# Mutating a nanobody against a MarR family regulator

The target was a DNA-binding MarR family transcriptional regulator from Frisingicoccus.

Target sequence: MDKKFLPCVCMSARRAANALTAYYDKMFGPLKITVTQFSLMINIKSAGTTNITDLTRVVKLDKSTLTRTLAPLVEAGYIYSERGQNRREVLLSLTEKGQQKMAEAFPIWRKMQQEMIELLGGEQEAEKFVDTLIRLQELKQR

Starting nanobody, numbered sequentially along the chain: QVQLQESGGGLVQAGGSLRLSCAASGSISSSHTMGWYRQAPGKQREFVAISQRRITDYAGSVKGRFTISRDNAKNTVYLQMNSLEPEDTAVYYCNVRQGVDFYWGQGTQVTVSA

Predicted complex (target, then binder):
């Protein structure tokens, strides 16, 4: 028994991400938003006002995919979208309705985060897990 | 509650350099995102640079000229700004994202004269 066999890191991470996404989407279901939509609105809220180009860098989506993903949120009235001084620049901010939707979403998100902390074995272990996920993202810098 | 204090702004001639600092008063882990934004008069606040652990990213207009760095022991993030140009004139804001909460500094003025 001189060798240990490690399951594929890539596939293990993919299955975990899929399971987490499905769970968070289920919990957000009563609000009729997805975790991806929550993530987009958080990043817009963080900036106050942002543009499509800058947002693509934060959420790691190409411009066309991001535009399609934002469209339902603009239609629902959560995100205000307007052209800036530069016609190639589309400015984004949360509407008052979007801020209210986020206020409703935050308690659900906090509960899910607490559940993940417990699942991972406590705050210290959860912090190590998140740090490990961020370390894997450093591969994109190679 | 996290409070952020920026410093290091000022007046500099084109081609010059400045180093901005932002110290956080609360406990900030290296996994939290810290960054720099700027707002020129009459314009919207725009992204400049972001740091999370060892991951960094930059706005295209500053890439190669600006460098974000971080001293986790001091809960401080820096922005080294080289080859400054008049269009870099703005109020520079430090930002930290802690979970879903966002904290902003009050800003530091950078003015680049021709």
């Amino acid at each position: 028994m001189d060798k240990k066999f490690l399951p594929c890191v890539c596939m293990s991470a993919r299955r975990a991400a899929n399971a987490l996404t499905a769970y968070y989407d289920k919990m957000f279901g009563p609000l009729k938003i997805t975790v991806t939509q929550f993530s987009l609105m958080i990043n817009i809220k963080s900036a106050g006002t942002t543009n499509i180009t800058d947002l693509t860098r934060v959420v790691k989506l190409d411009k066309s995919t991001l535009t399609r993903t934002l469209a339902p949120l603009v239609e629902a009235g959560y995100i205000y979208s307007e052209r800036g001084q530069n016609r190639r620049e589309v400015l984004l901010s949360l509407t008052e309705k979007g801020q209210q939707k986020m206020a409703e979403a935050f308690p659900i998100w906090r509960k899910m985060q607490q559940e993940m902390i417990e699942l991972l074995g406590g705050e210290q272990e959860a912090e190590k897990f998140v740090d490990t996920l961020i370390r894997l993202q450093e591969l994109k810098q190679r | 509650q996290v409070q952020l204090q920026e410093s290091g702004g000022g007046l500099v001639q084109a081609g010059g350099s400045l180093r901005l600092s932002c110290a956080a008063s609360g406990s900030i882990s290296s996994s939290h995102t810290m960054g720099w934004y700027r707002q020129a008069p009459g314009k919207q606040r725009e992204f400049v640079a972001i740091s999370q652990r060892r991951i960094t990213d930059y706005a295209g207009s500053v890439k190669g000229r600006f460098t974000i760095s971080r001293d986790n022991a001091k809960n401080t993030v820096y922005l080294q700004m080289n080859s400054l140009e008049p269009e870099d004139t703005a109020v520079y804001y430090c930002n930290v994202r802690q979970g879903v909460d966002f904290y902003w500094g009050q800003g530091t003025q950078v003015t680049v004269s021709a």

All structures and binding outcomes here were computed, and none was measured.

## Mutant 1

With tyrosine in place of Arg53, tryptophan in place of Val100 and leucine in place of Phe102, the nanobody's predicted affinity fell sharply. No reliable complex emerged. In the baseline, the starting design, CDR2's Arg53 formed salt bridges with target Asp131 and Glu138, which neutral tyrosine could not replace. In CDR3, Val100 nestled against target Phe38, Ile42, Phe106 and Trp109, where tryptophan may have been too bulky.

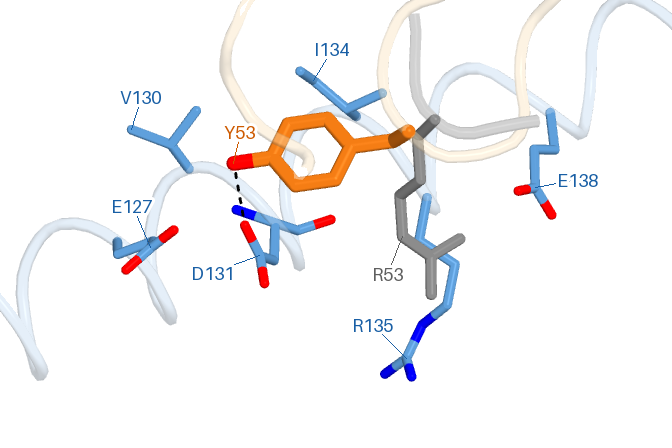
Tyrosine in place of Arg53 near target Asp131, Arg135 and Glu138, with the old side chain gray, the new one orange and target residues blue. Only one of the repeated predictions is pictured each time, with dashes for its possible hydrogen bonds; some don't hold up in repeat predictions, and the text doesn't count them.

## Mutant 2

The binder with leucine in place of Asp57 and histidine in place of Arg97 was expected to bind far less avidly than the baseline. Its placement was uncertain. Asp57 had rested against the target's Arg57, a plausible partner for an acid, while binder Arg97 had hydrogen-bonded to target Asn43.

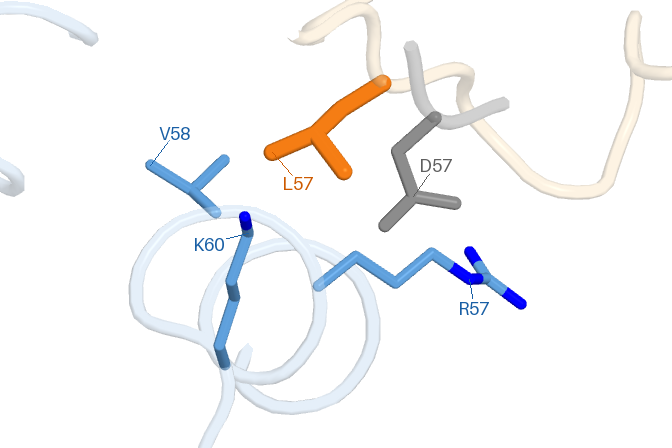
Leucine in place of Asp57, with target Arg57, Val58 and Lys60.

## Mutant 3

Predicted affinity with lysine in place of Arg54, leucine in place of Ala59 and isoleucine in place of Phe102 stood below the baseline's. Lys54 kept the contact with target Glu138, and Leu59 found no stable partner. Phe102 had covered target Ile42 and Ser46, but the shorter isoleucine reached only Ser46, possibly costing hydrophobic packing.

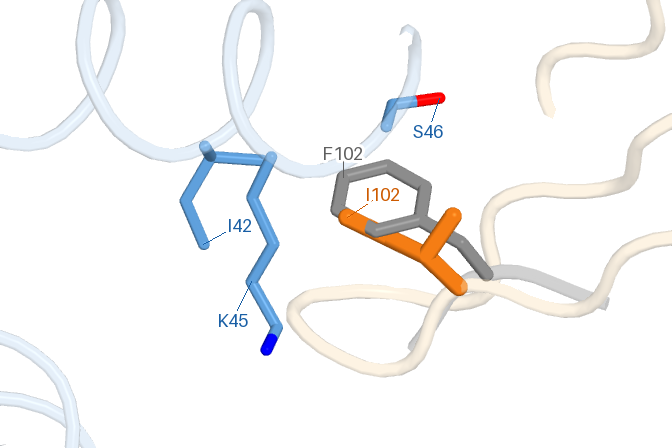
Isoleucine in place of Phe102, with target Ile42, Lys45 and Ser46.

## Mutant 4

Glutamate in place of Thr56, arginine in place of Tyr58 and threonine in place of Ala59 together reduced predicted binding. None of these CDR2 residues held a lasting contact, and position 58 lost its backbone hydrogen bond to target Arg57. Binder Arg54 gained a salt bridge to target Asp131, but binder Arg53 slipped off target Ile134 and Arg135, suggesting a shifted loop.

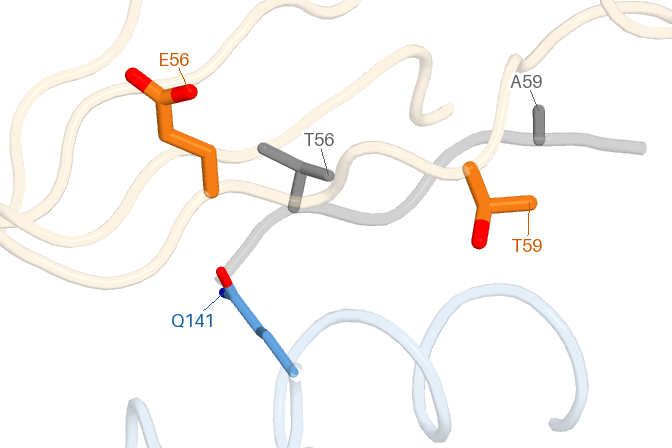
Threonine in place of Ala59 and glutamate in place of Thr56 near target Gln141, with the old binder overlaid on the new pose.

## Mutant 5

In the mutant with arginine in place of Ser31 and isoleucine in place of Val100, the modelled interaction was weakened. CDR1's Ser31 had only grazed target Asp131 and Ile134, whereas arginine formed a salt bridge with target Glu127. Ile100 kept valine's hydrophobic partners. These contacts did not explain the decline.

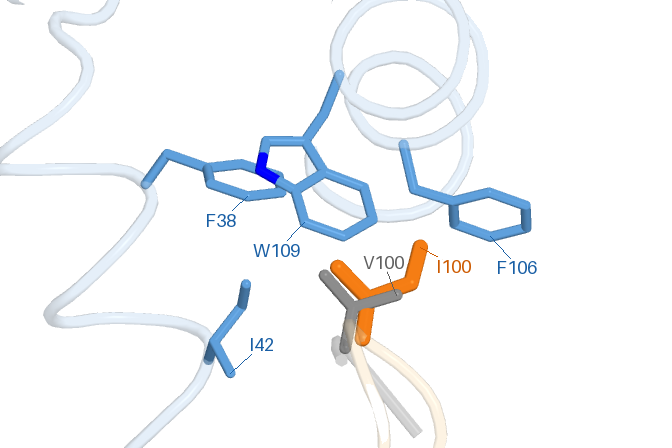
Isoleucine in place of Val100, with target Phe38, Ile42, Phe106 and Trp109.

## Mutant 6

With tyrosine in place of Arg53, leucine in place of Ile55 and proline in place of Val100, predicted affinity dropped. The complex could not be modelled with confidence. The charge at position 53 was again gone, Ile55 had packed against target Gln137 and Glu138, and proline may have distorted CDR3.

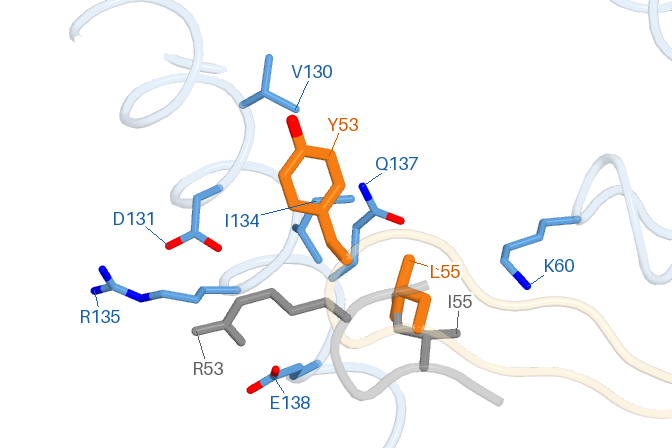
Tyrosine in place of Arg53 and leucine in place of Ile55, with target Asp131, Ile134, Gln137 and Glu138.

## Mutant 7

The binder with arginine in place of Ser31, tryptophan in place of Asp57 and leucine in place of Tyr58 was predicted to bind less avidly than the baseline. No dependable pose showed the new contacts. Both CDR2 mutations replaced residues that had engaged target Arg57, so that patch may have been disturbed.

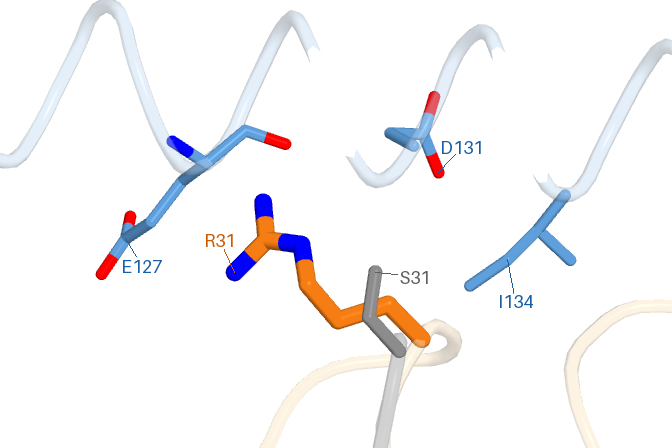
Arginine in place of Ser31, with target Glu127, Asp131 and Ile134.

## Mutant 8

Computed affinity with glutamate in place of Ser31, tryptophan in place of Tyr58 and histidine in place of Val100 stood far below the baseline's. The binding arrangement was unresolved. Glutamate would have brought negative charge near target Asp131, and histidine polarity into valine's hydrophobic site, either plausibly unfavorable.

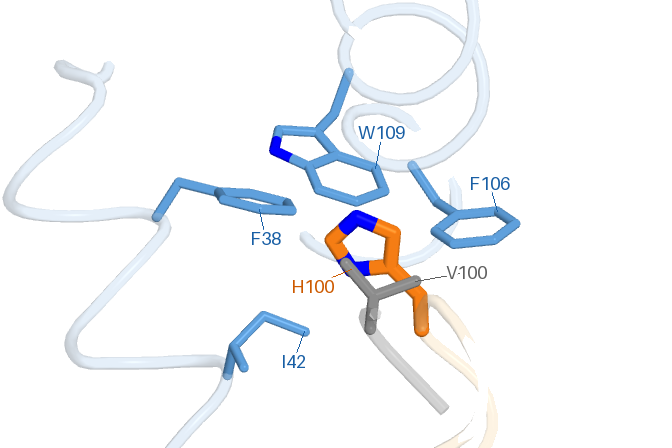
Histidine in place of Val100, with target Phe38, Ile42, Phe106 and Trp109.

## Mutant 9

Glutamate in place of Ala59, methionine in place of Gly99 and asparagine in place of Phe102 greatly reduced predicted binding. No trustworthy pose was found. Gly99 had brushed target Trp109, perhaps leaving little room for methionine, and polar asparagine seemed a poor substitute for the ring against target Ile42.

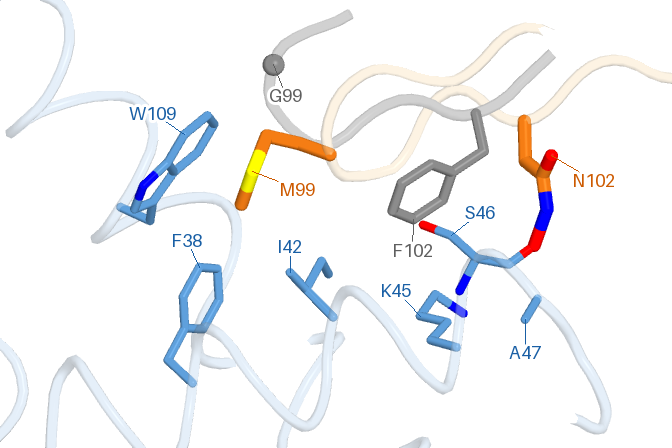
Asparagine in place of Phe102 and methionine in place of Gly99, with target Ile42, Ser46 and Trp109.

## Mutant 10

With arginine in place of Ser30, leucine in place of Ser31 and isoleucine in place of Val100, the modelled interaction was strengthened. The serines had hardly engaged the target. Now Arg30 formed a salt bridge with target Asp131, and Leu31 lay along target Glu127, Val130, Asp131 and Ile134. Ile100 traded target Ile42 for Arg110. Mutant 5 had also carried Ile100, which pointed to the CDR1 pair as the difference. This mutant became the baseline.

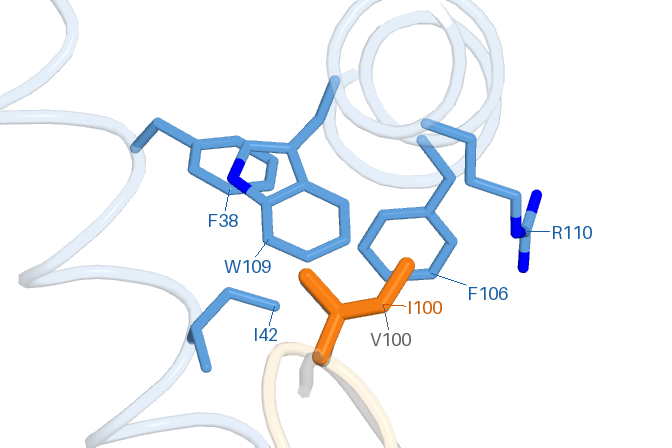
Isoleucine in place of Val100, with target Phe38, Ile42, Phe106, Trp109 and Arg110.

## Mutant 11

With lysine in place of Arg30, phenylalanine in place of Leu31 and valine in place of Ala59, predicted affinity fell steeply. Lysine kept the charge but lost the salt bridge to target Asp131. Phe31 retained leucine's partners, and Val59, like alanine, skimmed target Arg57. Binder Arg53 and Arg54 each lost an interaction with target Glu138, perhaps because the larger ring displaced the binder.

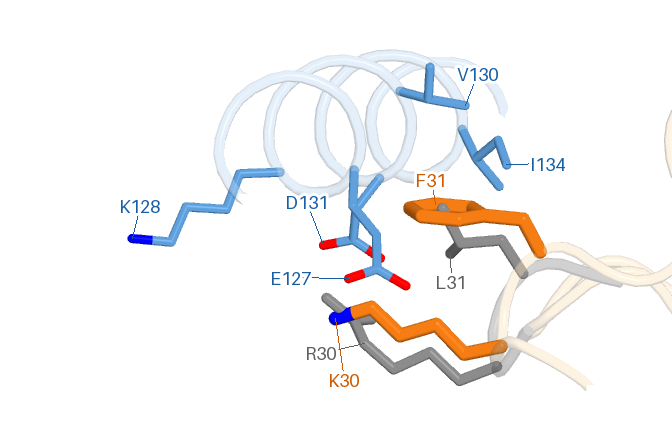
Phenylalanine in place of Leu31 and lysine in place of Arg30, with target Glu127, Val130, Asp131 and Ile134.

## Mutant 12

The binder with serine in place of Arg30, asparagine in place of Arg97 and valine in place of Ile100 was expected to bind about as avidly as the baseline, which was kept. The salt bridge to target Asp131 and the hydrogen bond to target Asn43 disappeared, while binder Gln52 gained a hydrogen bond to target Lys60. Leu31 remained, suggesting that it supplied much of the earlier gain.

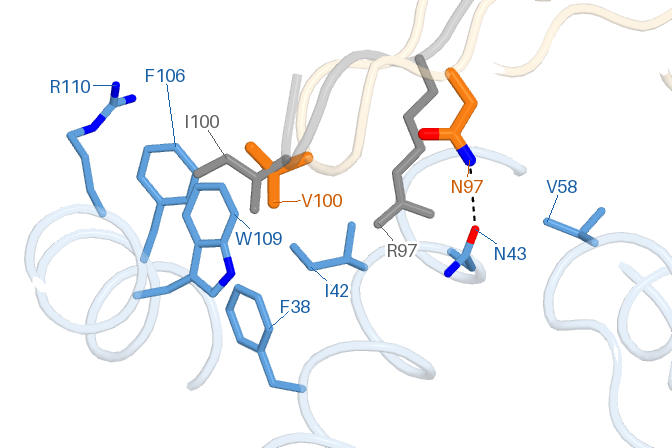
Valine in place of Ile100 and asparagine in place of Arg97, with target Phe38, Ile42, Asn43 and Trp109.

## Mutant 13

Predicted affinity with alanine in place of His32, glutamate in place of Asp57 and glycine in place of Asn95 stood above the baseline's. The contacts offered no explanation. Ala32 and Gly95 had no consistent target partner, and Glu57 exchanged aspartate's salt bridge to target Arg57 for glancing contacts with target Arg57, Lys60 and Gln141. All three mutations entered the baseline.

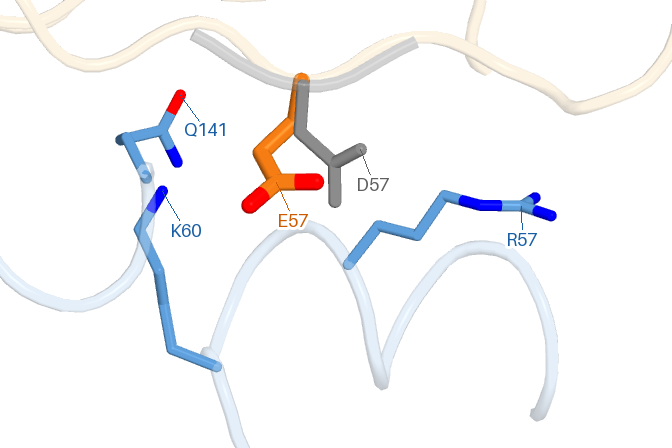
Glutamate in place of Asp57, with target Arg57, Lys60 and Gln141.

## Mutant 14

Asparagine in place of Gly95, a reversion, and leucine in place of Arg97 boosted predicted binding. Asn95 again brushed target Ser46, and Leu97 gave up the hydrogen bond to target Asn43 for light contact with it and Ile42. The gain may have been indirect: binder Thr56 acquired a backbone hydrogen bond to target Gln141, and binder Phe102 packed against target Lys45. This became the baseline.

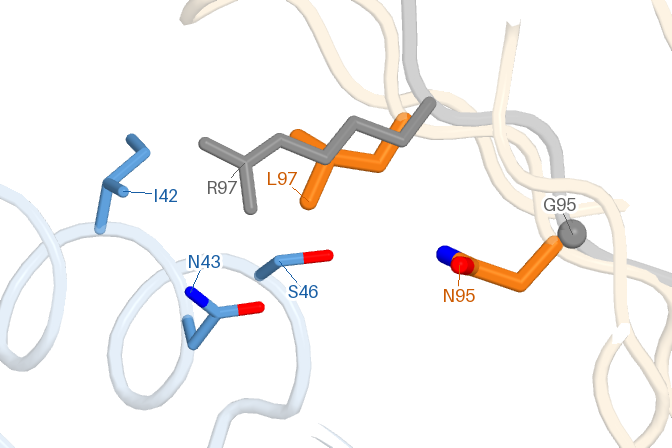
Leucine in place of Arg97 and asparagine in place of Gly95, with target Ile42, Asn43 and Ser46.

## Mutant 15

With serine in place of Arg30 and valine in place of Ile100, the modelled interaction was weakened. Arg30 had by now bridged both target Glu127 and Asp131, and serine bridged neither. Valine lost isoleucine's reach to target Arg110. Mutant 12 had tolerated these reversions alongside Asn97, so their cost apparently depended on the surrounding sequence.

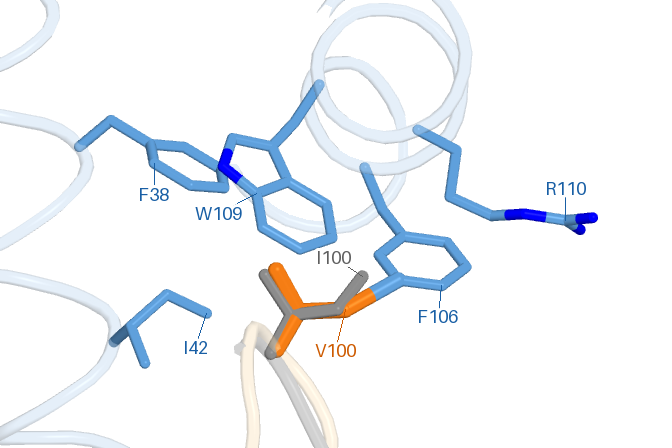
Valine in place of Ile100, with target Phe38, Ile42, Phe106, Trp109 and Arg110.

## Mutant 16

With asparagine in place of Arg30, methionine in place of Gln52 and aspartate in place of Glu57, predicted affinity declined. Met52 still packed against target Ile134, and Asp57 regained its salt bridge to target Arg57. That apparently did not offset losing Arg30's salt bridges and the backbone hydrogen bonds from CDR2 to target Glu138 and Gln141.

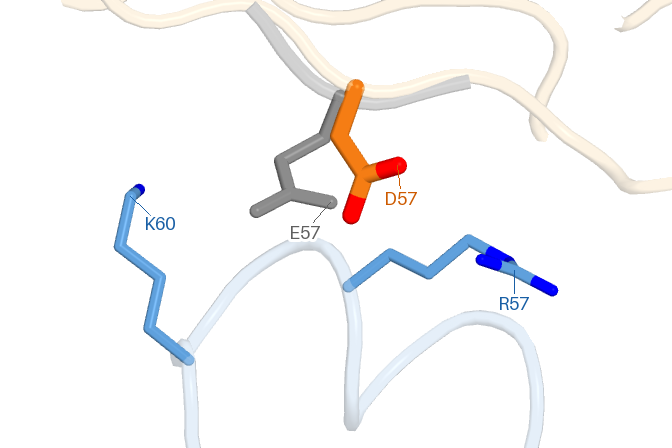
Aspartate in place of Glu57, with target Arg57 and Lys60.

## Mutant 17

The binder with arginine in place of Gln52 and valine in place of Ile100 was predicted to bind much less avidly than the baseline. Arg52 stayed against hydrophobic target Ile134 without finding an acidic partner, and Val100 lost target Ile42 and Arg110. Framework Phe47 also lost its backbone hydrogen bond to target Asp54. A new salt bridge from binder Glu57 to target Lys60 seemingly did not compensate.

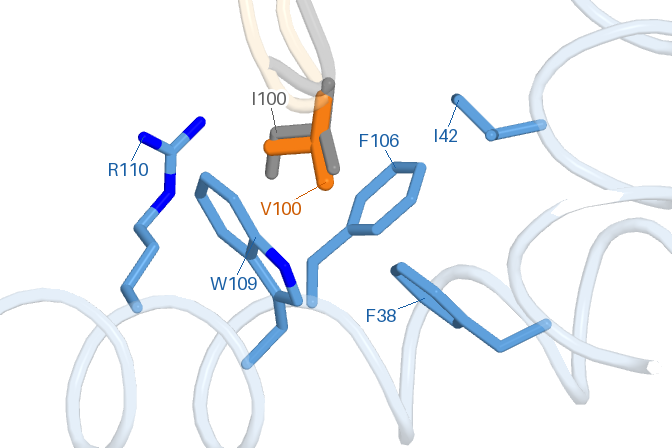
Valine in place of Ile100, with target Phe38, Ile42, Phe106, Trp109 and Arg110.

## Mutant 18

Computed affinity with tyrosine in place of Arg30, isoleucine in place of Tyr58 and asparagine in place of Asp101 stood roughly level with the baseline's. Tyr30 packed against target Glu127 and Asp131 and hydrogen-bonded to the latter, while binder Ser29 gained a hydrogen bond to target Glu127. These may have balanced the lost salt bridges at positions 30 and 101, the latter to target Arg110, and position 58's lost hydrogen bond to target Arg57. The baseline was kept.

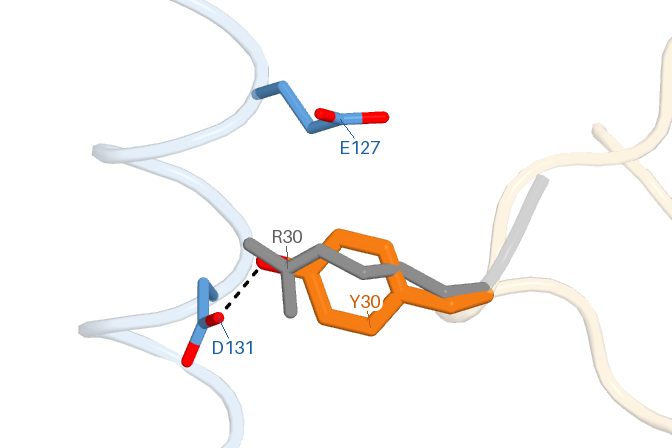
Tyrosine in place of Arg30, with target Glu127 and Asp131.

## What the predictions favored

Mutant 14 was the best design, with a confidently modelled interface and far better predicted binding than the start. It differed from the start by Arg30, Leu31, Ala32, Glu57, Leu97 and Ile100.

Final sequence: QVQLQESGGGLVQAGGSLRLSCAASGSISRLATMGWYRQAPGKQREFVAISQRRITEYAGSVKGRFTISRDNAKNTVYLQMNSLEPEDTAVYYCNVLQGIDFYWGQGTQVTVSA

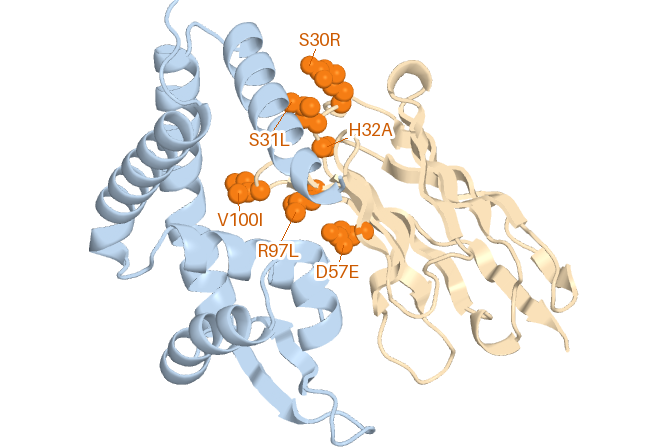
The final complex, with the target pale blue, the binder pale orange and side chains that differ from the start as orange spheres.

Along the target helix from Glu127 to Gln141, the predictions favored leucine at binder position 31 against target Val130 and Ile134, with arginines at 30 and 53 pairing with the helix's acids. Tyrosine was a possible alternative at 30. Binder Gln52 and Ile55 added packing, and Arg54 and Thr56 backbone hydrogen bonds.

At the hydrophobic site around target Phe38, Ile42, Phe106 and Trp109, they favored a branched aliphatic residue at 100, preferably isoleucine, with phenylalanine at 102 covering target Ile42 to Ser46. Framework Gln44, Phe47 and Trp104, with CDR2's Tyr58, held the stretch from target Ser46 to Val58.

Mutations came in groups, so individual blame remained uncertain. Still, the predictions argued against charged or aromatic residues at 31, tyrosine at 53, tryptophan, histidine or proline at 100, large hydrophobic residues at 57, and replacing Gln52, Ala59 or Phe102. An added salt bridge alone was no guarantee of better predicted binding.